Biochemist: The target is dihydrofolate reductase: MKLKLIYARAANGVIGLNNQMPWHLPEDLAHFKRTTLGCPVLMGRKTWESIPAKFRPLPGRANLVITRQLNWHAEGALVVHSLEEGLSLALAHCPEGKDLWVMGGAEIYAQAASIAEEAVVTEIDATFEGDAFAPTLGATWHEVSRESHVSTTGLKYSFVTYRQTL

The starting antibody Fv is: VH: EVQLVESGGGLVQPGGSLRLSCAASGFTLSDSEMNWVRQAPGKGLEWVGQIYEKVNKITTHYAESVKGRFTISRDDSKNSLYLQMNSLKTEDTAVYYCARGSLEDLSTFYWGQGTTVTVSS VL: DIVMTQTPLSLSVTPGQPASISCKSSQSLFRFRLFATFNWVLQKPGQSPQRLIYEISNRDSGVPDRFSGSGSGTDFTLKISRVEAEDVGVYYCMQNTEELTFGQGTKLEIK

Modelled complex:
């Protein structure tokens, strides 16, 4: 099992505004589902709560939620209180040949970026106002692939894969 | 092919009861978000309520105008959705549609053909 | 509940001329990258409602390319580049991101 990041970001690094997505990119929804289906996913409590209740838990995936709140529970959530605990629990729920995907928010991405092996990033070629930002992928990271597209919504974007040499 | 067929509409007096059915085919009802939507004569579309199941928990929600009077249920063995309407009022007169949304495929949304309910004395 | 507000409520258009319908939601329909459901629905005279545009901008099967949808967050627009006689009916915006809600409808008529 490898630890991987998946996120979409604007050209100015924004990933969110007021716990909501500042853009609509339907191709990214399909990409996210395709990439994570059958894998455990790891998210912060705010990211869990940003998913409408009827879509929680994300189907076909073990949903791990990190929170500092010791008494927090939600149906369909596997609750953990640290990234280390999340990694340990994910091993029990990860099918052979599958990986653990960190899906947000900004704090969880920042913690995971130092030890993650891969980041699958949707790069949107536009700027947006926001209060949450993508992690800085440091000098140990390198781009391994890029597919550039234009959405049916008119946004230019790319699906980009980065890997980290540790 | 997804099909939704409503039935059970008719004429009923104020204060009466009526049960609508929606027979579903081409998909599994328990995997879907199912809705009842109505349209009064000469008026717009109005949501009535929904039912869906996540983590073996059935959740229902209702419009304020029908809360406490209407109940949505389903029978998975018949792949059928029901709307039990009690304490009917003249303002409940409408064409009633069942509608399917997916809990997985956000592009999916299908309408039935509707069944007419008339509440009058 | 998310309130959907449509303008105008009525349009009278000369055939071949453009039309534009606006819909505003009381909350952003954009959630975590996965969950924004906004549709345009057409109800032709004497018919049940039919989906026209799904996920803001995607035309349903058989919908002419003179129909286009756009929007962001709370503001959504349906445009018809050249109105034809077959386009008459009532247009509704709807969202299914939370509990399903509809706009009031816009009646499109031919002058």
């Amino acid at each position: 099992m490898k630890l991987k990041l998946i996120y979409a970001r604007a050209a100015n690094g924004v990933i969110g505004l007021n716990n909501q997505m500042p853009w609509h990119l339907p191709e990214d929804l399909a990409h996210f589902k395709r990439t994570t289906l059958g894998c455990p996913v790891l998210m912060g409590r705010k990211t869990w709560e940003s998913i409408p209740a009827k879509f929680r838990p994300l189907p076909g995936r073990a949903n791990l939620v990190i929170t500092r709140q010791l008494n927090w529970h939600a149906e369909g959530a596997l609750v953990v209180h640290s990234l280390e605990e999340g990694l340990s629990l994910a091993l029990a729920h990860c099918p052979e040949g599958k990986d653990l995907w960190v899906m947000g928010g900004a704090e969880i991405y920042a913690q995971a970026a130092s030890i993650a092996e891969e980041a699958v990033v949707t790069e949107i070629d536009a700027t947006f106002e926001g209060d949450a930002f993508a992690p800085t992928l440091g000098a140990t990271w390198h781009e391994v692939s890029r597919e550039s597209h234009v959405s049916t919504t008119g946004l230019k974007y790319s699906f980009v894969t980065y890997r980290q040499t540790l | 092919e997804v099909q939704l067929v409503e039935s059970g509409g008719g004429l009923v007096q104020p204060g009466g009861s009526l049960r609508l059915s929606c027979a579903a085919s081409g998909f599994t009802l328990s995997d879907s978000e199912m809705n009842w939507v109505r349209q009064a004569p000469g008026k717009g579309l109005e949501w009535v309520g929904q039912i869906y199941e996540k983590v073996n928990k059935i959740t229902t929600h209702y419009a304020e105008s029908v809360k406490g009077r209407f109940t949505i249920s389903r029978d998975d063995s018949k792949n059928s959705l029901y709307l039990q309407m009690n304490s009917l009022k003249t303002e409940d007169t409408a064409v009633y549609y069942c509608a399917r949304g997916s809990l997985e495929d956000l592009s999916t949304f299908y309408w039935g053909q509707g069944t007419t309910v008339t509440v009058s004395s | 509940d998310i309130v959907m507000t449509q303008t105008p409520l009525s349009l009278s258009v000369t055939p071949g001329q453009p039309a534009s319908i606006s819909c505003k939601s009381s909350q952003s329909l954009f959630r975590f990258r996965l969950f924004a459901t906004f549709n345009w629905v057409l109800q032709k005279p004497g018919q049940s409602p039919q989906r026209l545009i799904y996920e803001i901008s995607n035309r349903d099967s058989g919908v002419p390319d003179r129909f286009s949808g756009s929007g962001s967050g709370t503001d959504f627009t349906l445009k018809i580049s050249r109105v034809e006689a077959e386009d008459v009916g009532v247009y509704y915006c709807m969202q299914n991101t939370e509990e399903l809600t509809f706009g009031q409808g816009t009646k499109l008529e031919i002058k």

How does it sit?

Structural biologist: Numbering runs sequentially along each chain, with H: and L: marking heavy and light residues and the target's left unprefixed. CDR-L1 lies against M21 to H24 and a largely hydrophobic surface including L29, F32 and I51. Both chains surround K54, and CDR-H2 reaches P57 and E75. These structures and all effects on binding are computed, not measured.

Biochemist: What does S to T at position L:57 do?

Structural biologist: This CDR-L2 serine has no steady target contact. Predicted affinity is about the same, so the parent stays. Threonine finds no lasting partner either.

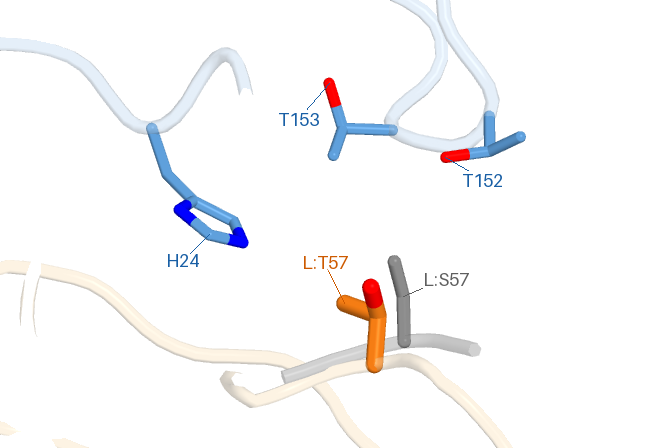
S to T at position L:57 (old side chain gray, new orange), with target H24, T152 and T153 in blue. The close-ups each come from a single predicted structure, whose polar contacts are dashed; the text follows the consensus of the predictions, so the two can differ.

Biochemist: And R to P at position L:33?

Structural biologist: In CDR-L1, the arginine touches Y7, M21 and F32 and forms a salt bridge with D28. Predicted affinity rises sharply, and this design becomes the parent. Proline nestles against F32, I51, L58 and M103. A compact, nonpolar ring probably suits this patch better than a long, charged chain, and may stiffen the loop.

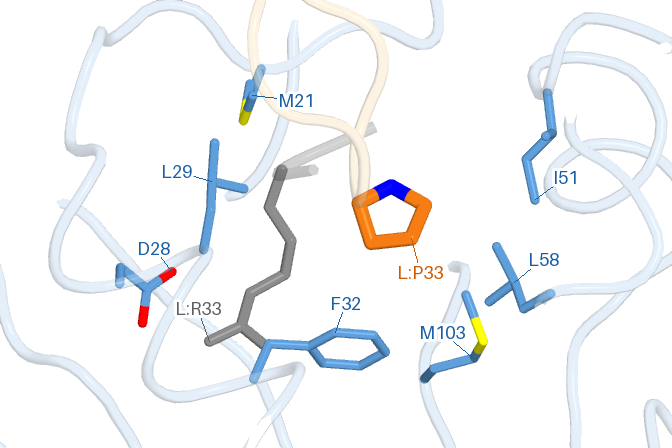
R to P at position L:33, with target D28, F32, I51, L58 and M103.

Biochemist: What about E to I at position H:104?

Structural biologist: This CDR-H3 glutamate grazes K33, F55 and P59. Predicted affinity is lower, so glutamate stays. Isoleucine only brushes K33, perhaps giving up a loose attraction to its positive charge.

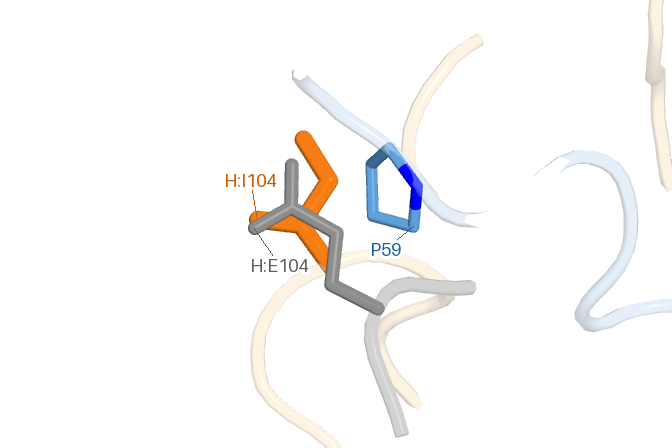
E to I at position H:104, with target P59.

Biochemist: E to K at position L:98?

Structural biologist: The CDR-L3 glutamate rests on P52, and its backbone hydrogen-bonds to K54. The design is far less likely to bind, by the model, and is dropped. Its placement is uncertain, so repulsion between the new lysine and K54 is only a guess.

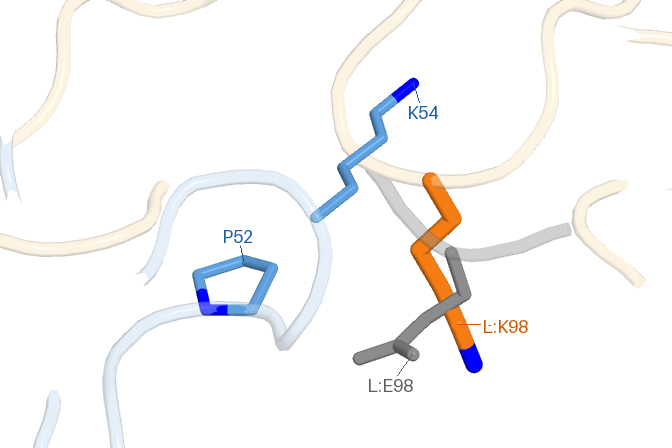
E to K at position L:98, with target P52 and K54.

Biochemist: How does P to G at position L:33 fare?

Structural biologist: Proline contacts F32, I51, L58 and M103. Predicted affinity falls steeply, so proline is kept. Glycine merely skims L29. Removing arginine is apparently not enough; the ring's packing or rigidity seems to matter.

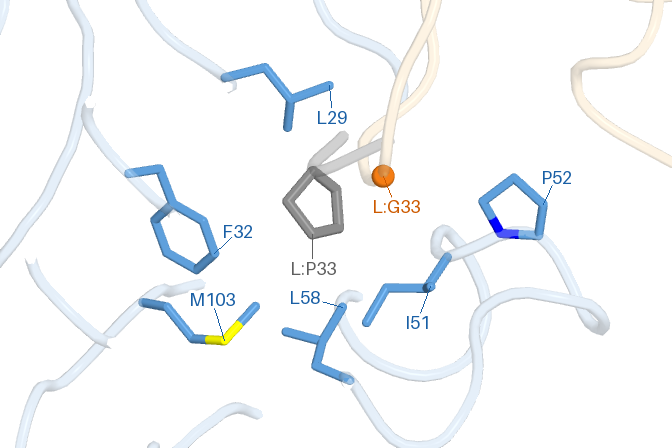
P to G at position L:33, with target L29, F32, I51, L58 and M103.

Biochemist: And R to N at position L:31?

Structural biologist: This CDR-L1 arginine lightly touches Q20, M21, S50 and P52. The substitution is predicted to destabilize the complex greatly, and the parent stands. Asparagine lies against P52, but L:F32 leaves M21 and L29, and H:K57 loses its salt bridge with E75. Arginine may help position the loop despite its faint contacts.

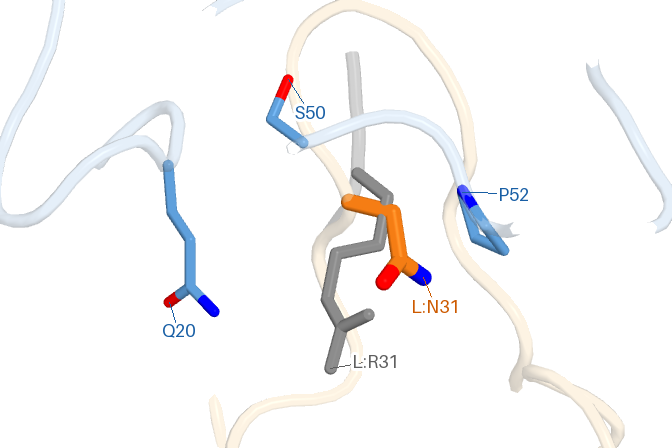
R to N at position L:31, with target Q20, S50 and P52.

Biochemist: What about F to M at position L:35?

Structural biologist: The CDR-L1 phenylalanine covers P26, L29 and A30. Predicted affinity hardly moves, leaving the parent in place. Methionine still reaches P26 and L29, suggesting that the aromatic ring is dispensable.

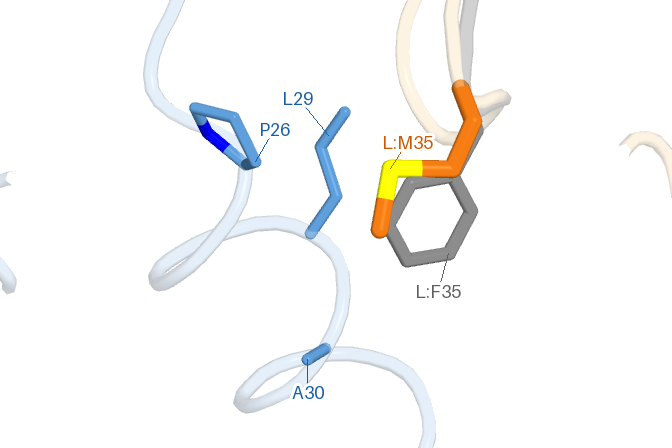
F to M at position L:35, with target P26, L29 and A30.

Biochemist: T to F at position L:37?

Structural biologist: This CDR-L1 threonine makes no consistent contact. Predicted affinity is much lower, so threonine remains. Phenylalanine reaches P52 and F55, but L:F32 loses target L29 and F32, and the salt bridge to E75 breaks. The extra bulk probably displaces more useful contacts.

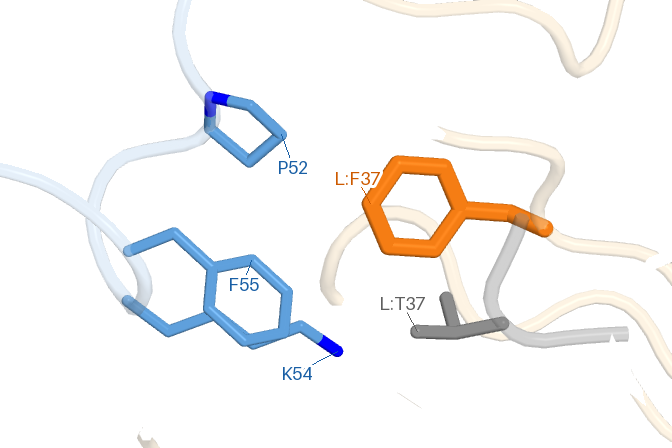
T to F at position L:37, with target P52, K54 and F55.

Biochemist: What does F to G at position L:35 do?

Structural biologist: It removes the ring lying on P26, L29 and A30. The design is more likely to bind, by the model, and becomes the parent. Glycine only grazes M21 and L29, while L:F30 gains P22, L:R31 gains P52, and some other contacts go. Since methionine makes little difference, the loop may benefit from shedding bulk or from glycine's backbone freedom.

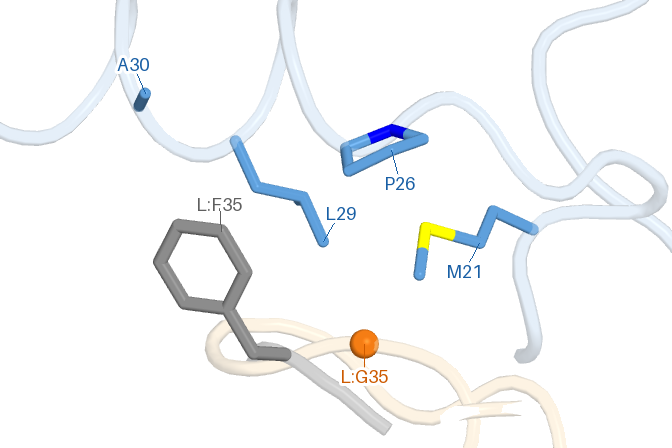
F to G at position L:35, with target M21, P26, L29 and A30.

Biochemist: And L to I at position L:34?

Structural biologist: In the parent, this CDR-L1 leucine leans on F55. The substitution is predicted to stabilize the complex and is carried forward. Isoleucine also touches F55, so the contacts do not explain the gain; branching nearer the backbone might suit the loop.

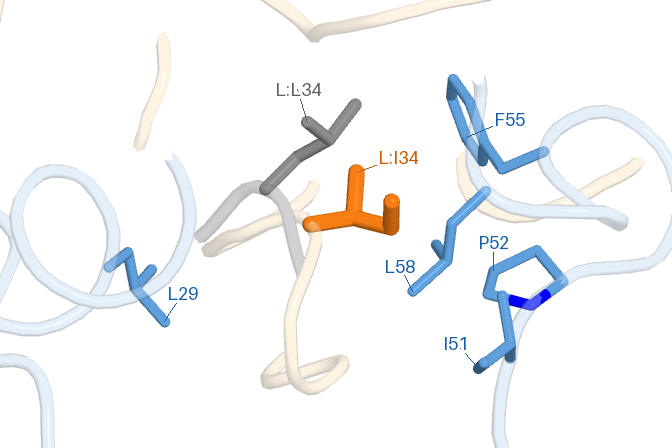
L to I at position L:34, with target I51, P52, F55 and L58.

Biochemist: F to P at position L:30?

Structural biologist: This CDR-L1 phenylalanine spans M21, P22, W23 and H24. Predicted affinity falls sharply, and the design is set aside. Proline scarcely reaches Q20 and P52, while L:R31 shifts to W23 and H24. Proline probably cannot replace the broad aromatic face and may distort the backbone.

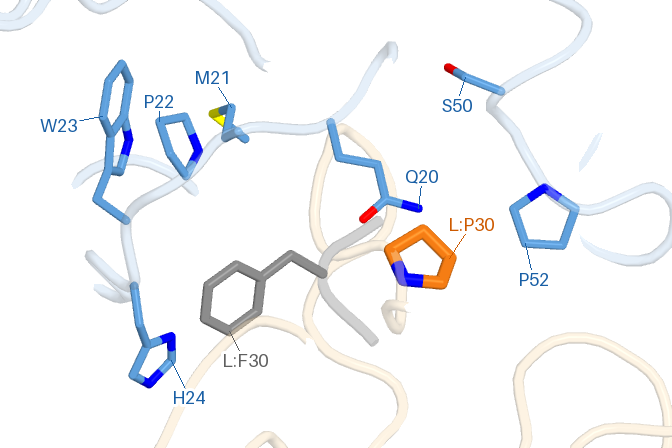
F to P at position L:30, with target Q20 to H24 and P52.

Biochemist: How about Y to E at position H:52?

Structural biologist: The CDR-H2 tyrosine lies against K54. By the model, this design is much less likely to bind, so tyrosine stays. Glutamate touches K54 without forming a salt bridge, and H:K54 loses F55, R56 and its hydrogen bond to the P57 backbone. The ring may brace this part of the interface.

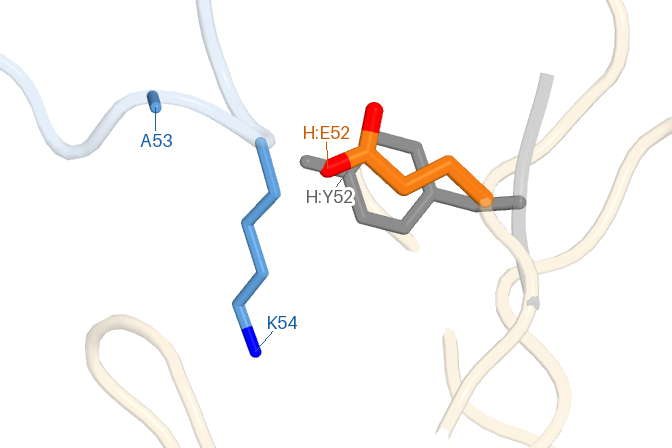
Y to E at position H:52, with target A53 and K54.

Biochemist: F to I at position L:32?

Structural biologist: This CDR-L1 ring meets target M21, L29 and F32. Predicted affinity falls, and the parent is retained. Isoleucine touches Q20 and M21; though hydrophobic, it seems too short to reach the other two.

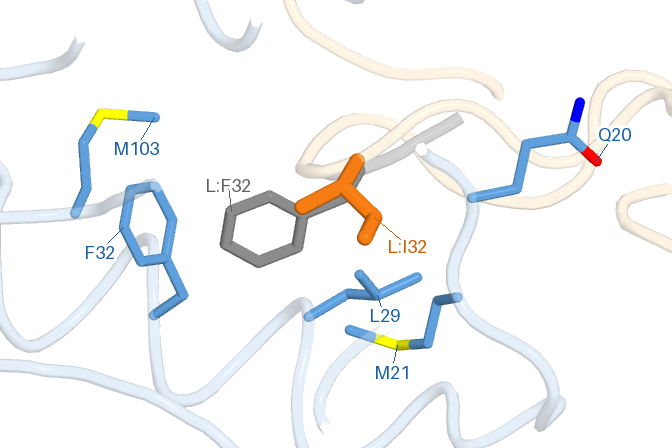
F to I at position L:32, with target Q20, M21, L29 and F32.

Biochemist: And E to D at position H:33?

Structural biologist: The CDR-H1 glutamate sits against K54 in a salt bridge. Predicted affinity is essentially unchanged, so glutamate stays. Aspartate keeps the bridge, suggesting that a shorter acid serves as well.

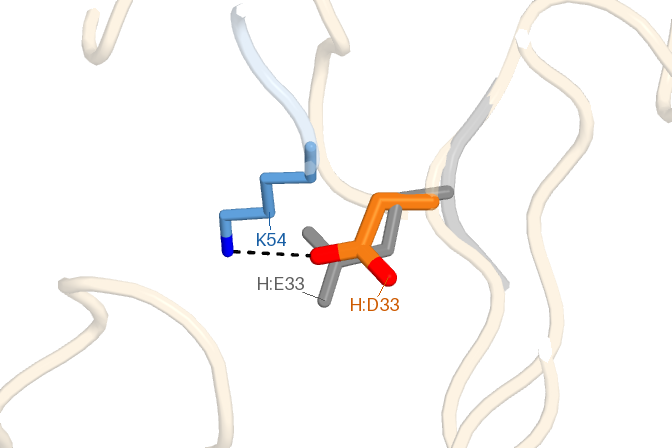
E to D at position H:33, with target K54.

Biochemist: Which design is best overall?

Structural biologist: The one combining R to P at position L:33, L to I at position L:34 and F to G at position L:35. Its predicted affinity is far higher than the starting design's, and its interface is modelled with confidence.

Its sequence is: VH: EVQLVESGGGLVQPGGSLRLSCAASGFTLSDSEMNWVRQAPGKGLEWVGQIYEKVNKITTHYAESVKGRFTISRDDSKNSLYLQMNSLKTEDTAVYYCARGSLEDLSTFYWGQGTTVTVSS VL: DIVMTQTPLSLSVTPGQPASISCKSSQSLFRFPIGATFNWVLQKPGQSPQRLIYEISNRDSGVPDRFSGSGSGTDFTLKISRVEAEDVGVYYCMQNTEELTFGQGTKLEIK

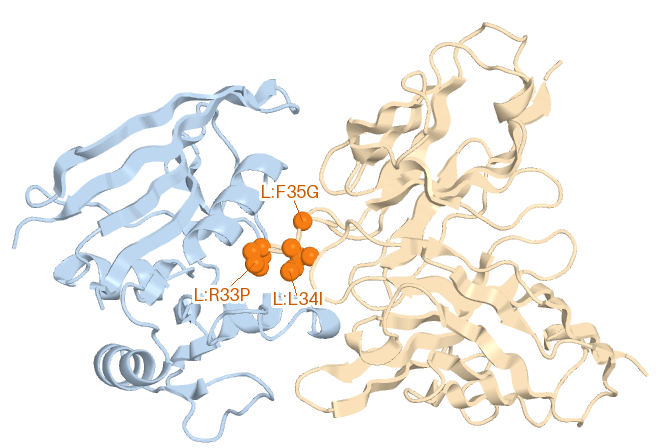
The final complex, with the target pale blue, the binder pale orange and the substituted side chains as orange spheres.

Biochemist: So what does this target want from a binder?

Structural biologist: The predictions favor a CDR-L1 that fits the hydrophobic surface: aromatic rings at L:30 for M21 to H24 and at L:32 for L29 and F32, proline at L:33 against I51, L58 and M103, and isoleucine at L:34 on F55. They also prefer arginine at L:31 and glycine at L:35. Around target K54, they favor keeping an acid at H:33, tyrosine at H:52 and glutamate at L:98, with another glutamate at H:104 near P59. They disfavor lysine at L:98, a bulky ring at L:37, and the loss of the rings at L:30, L:32, L:33 or H:52.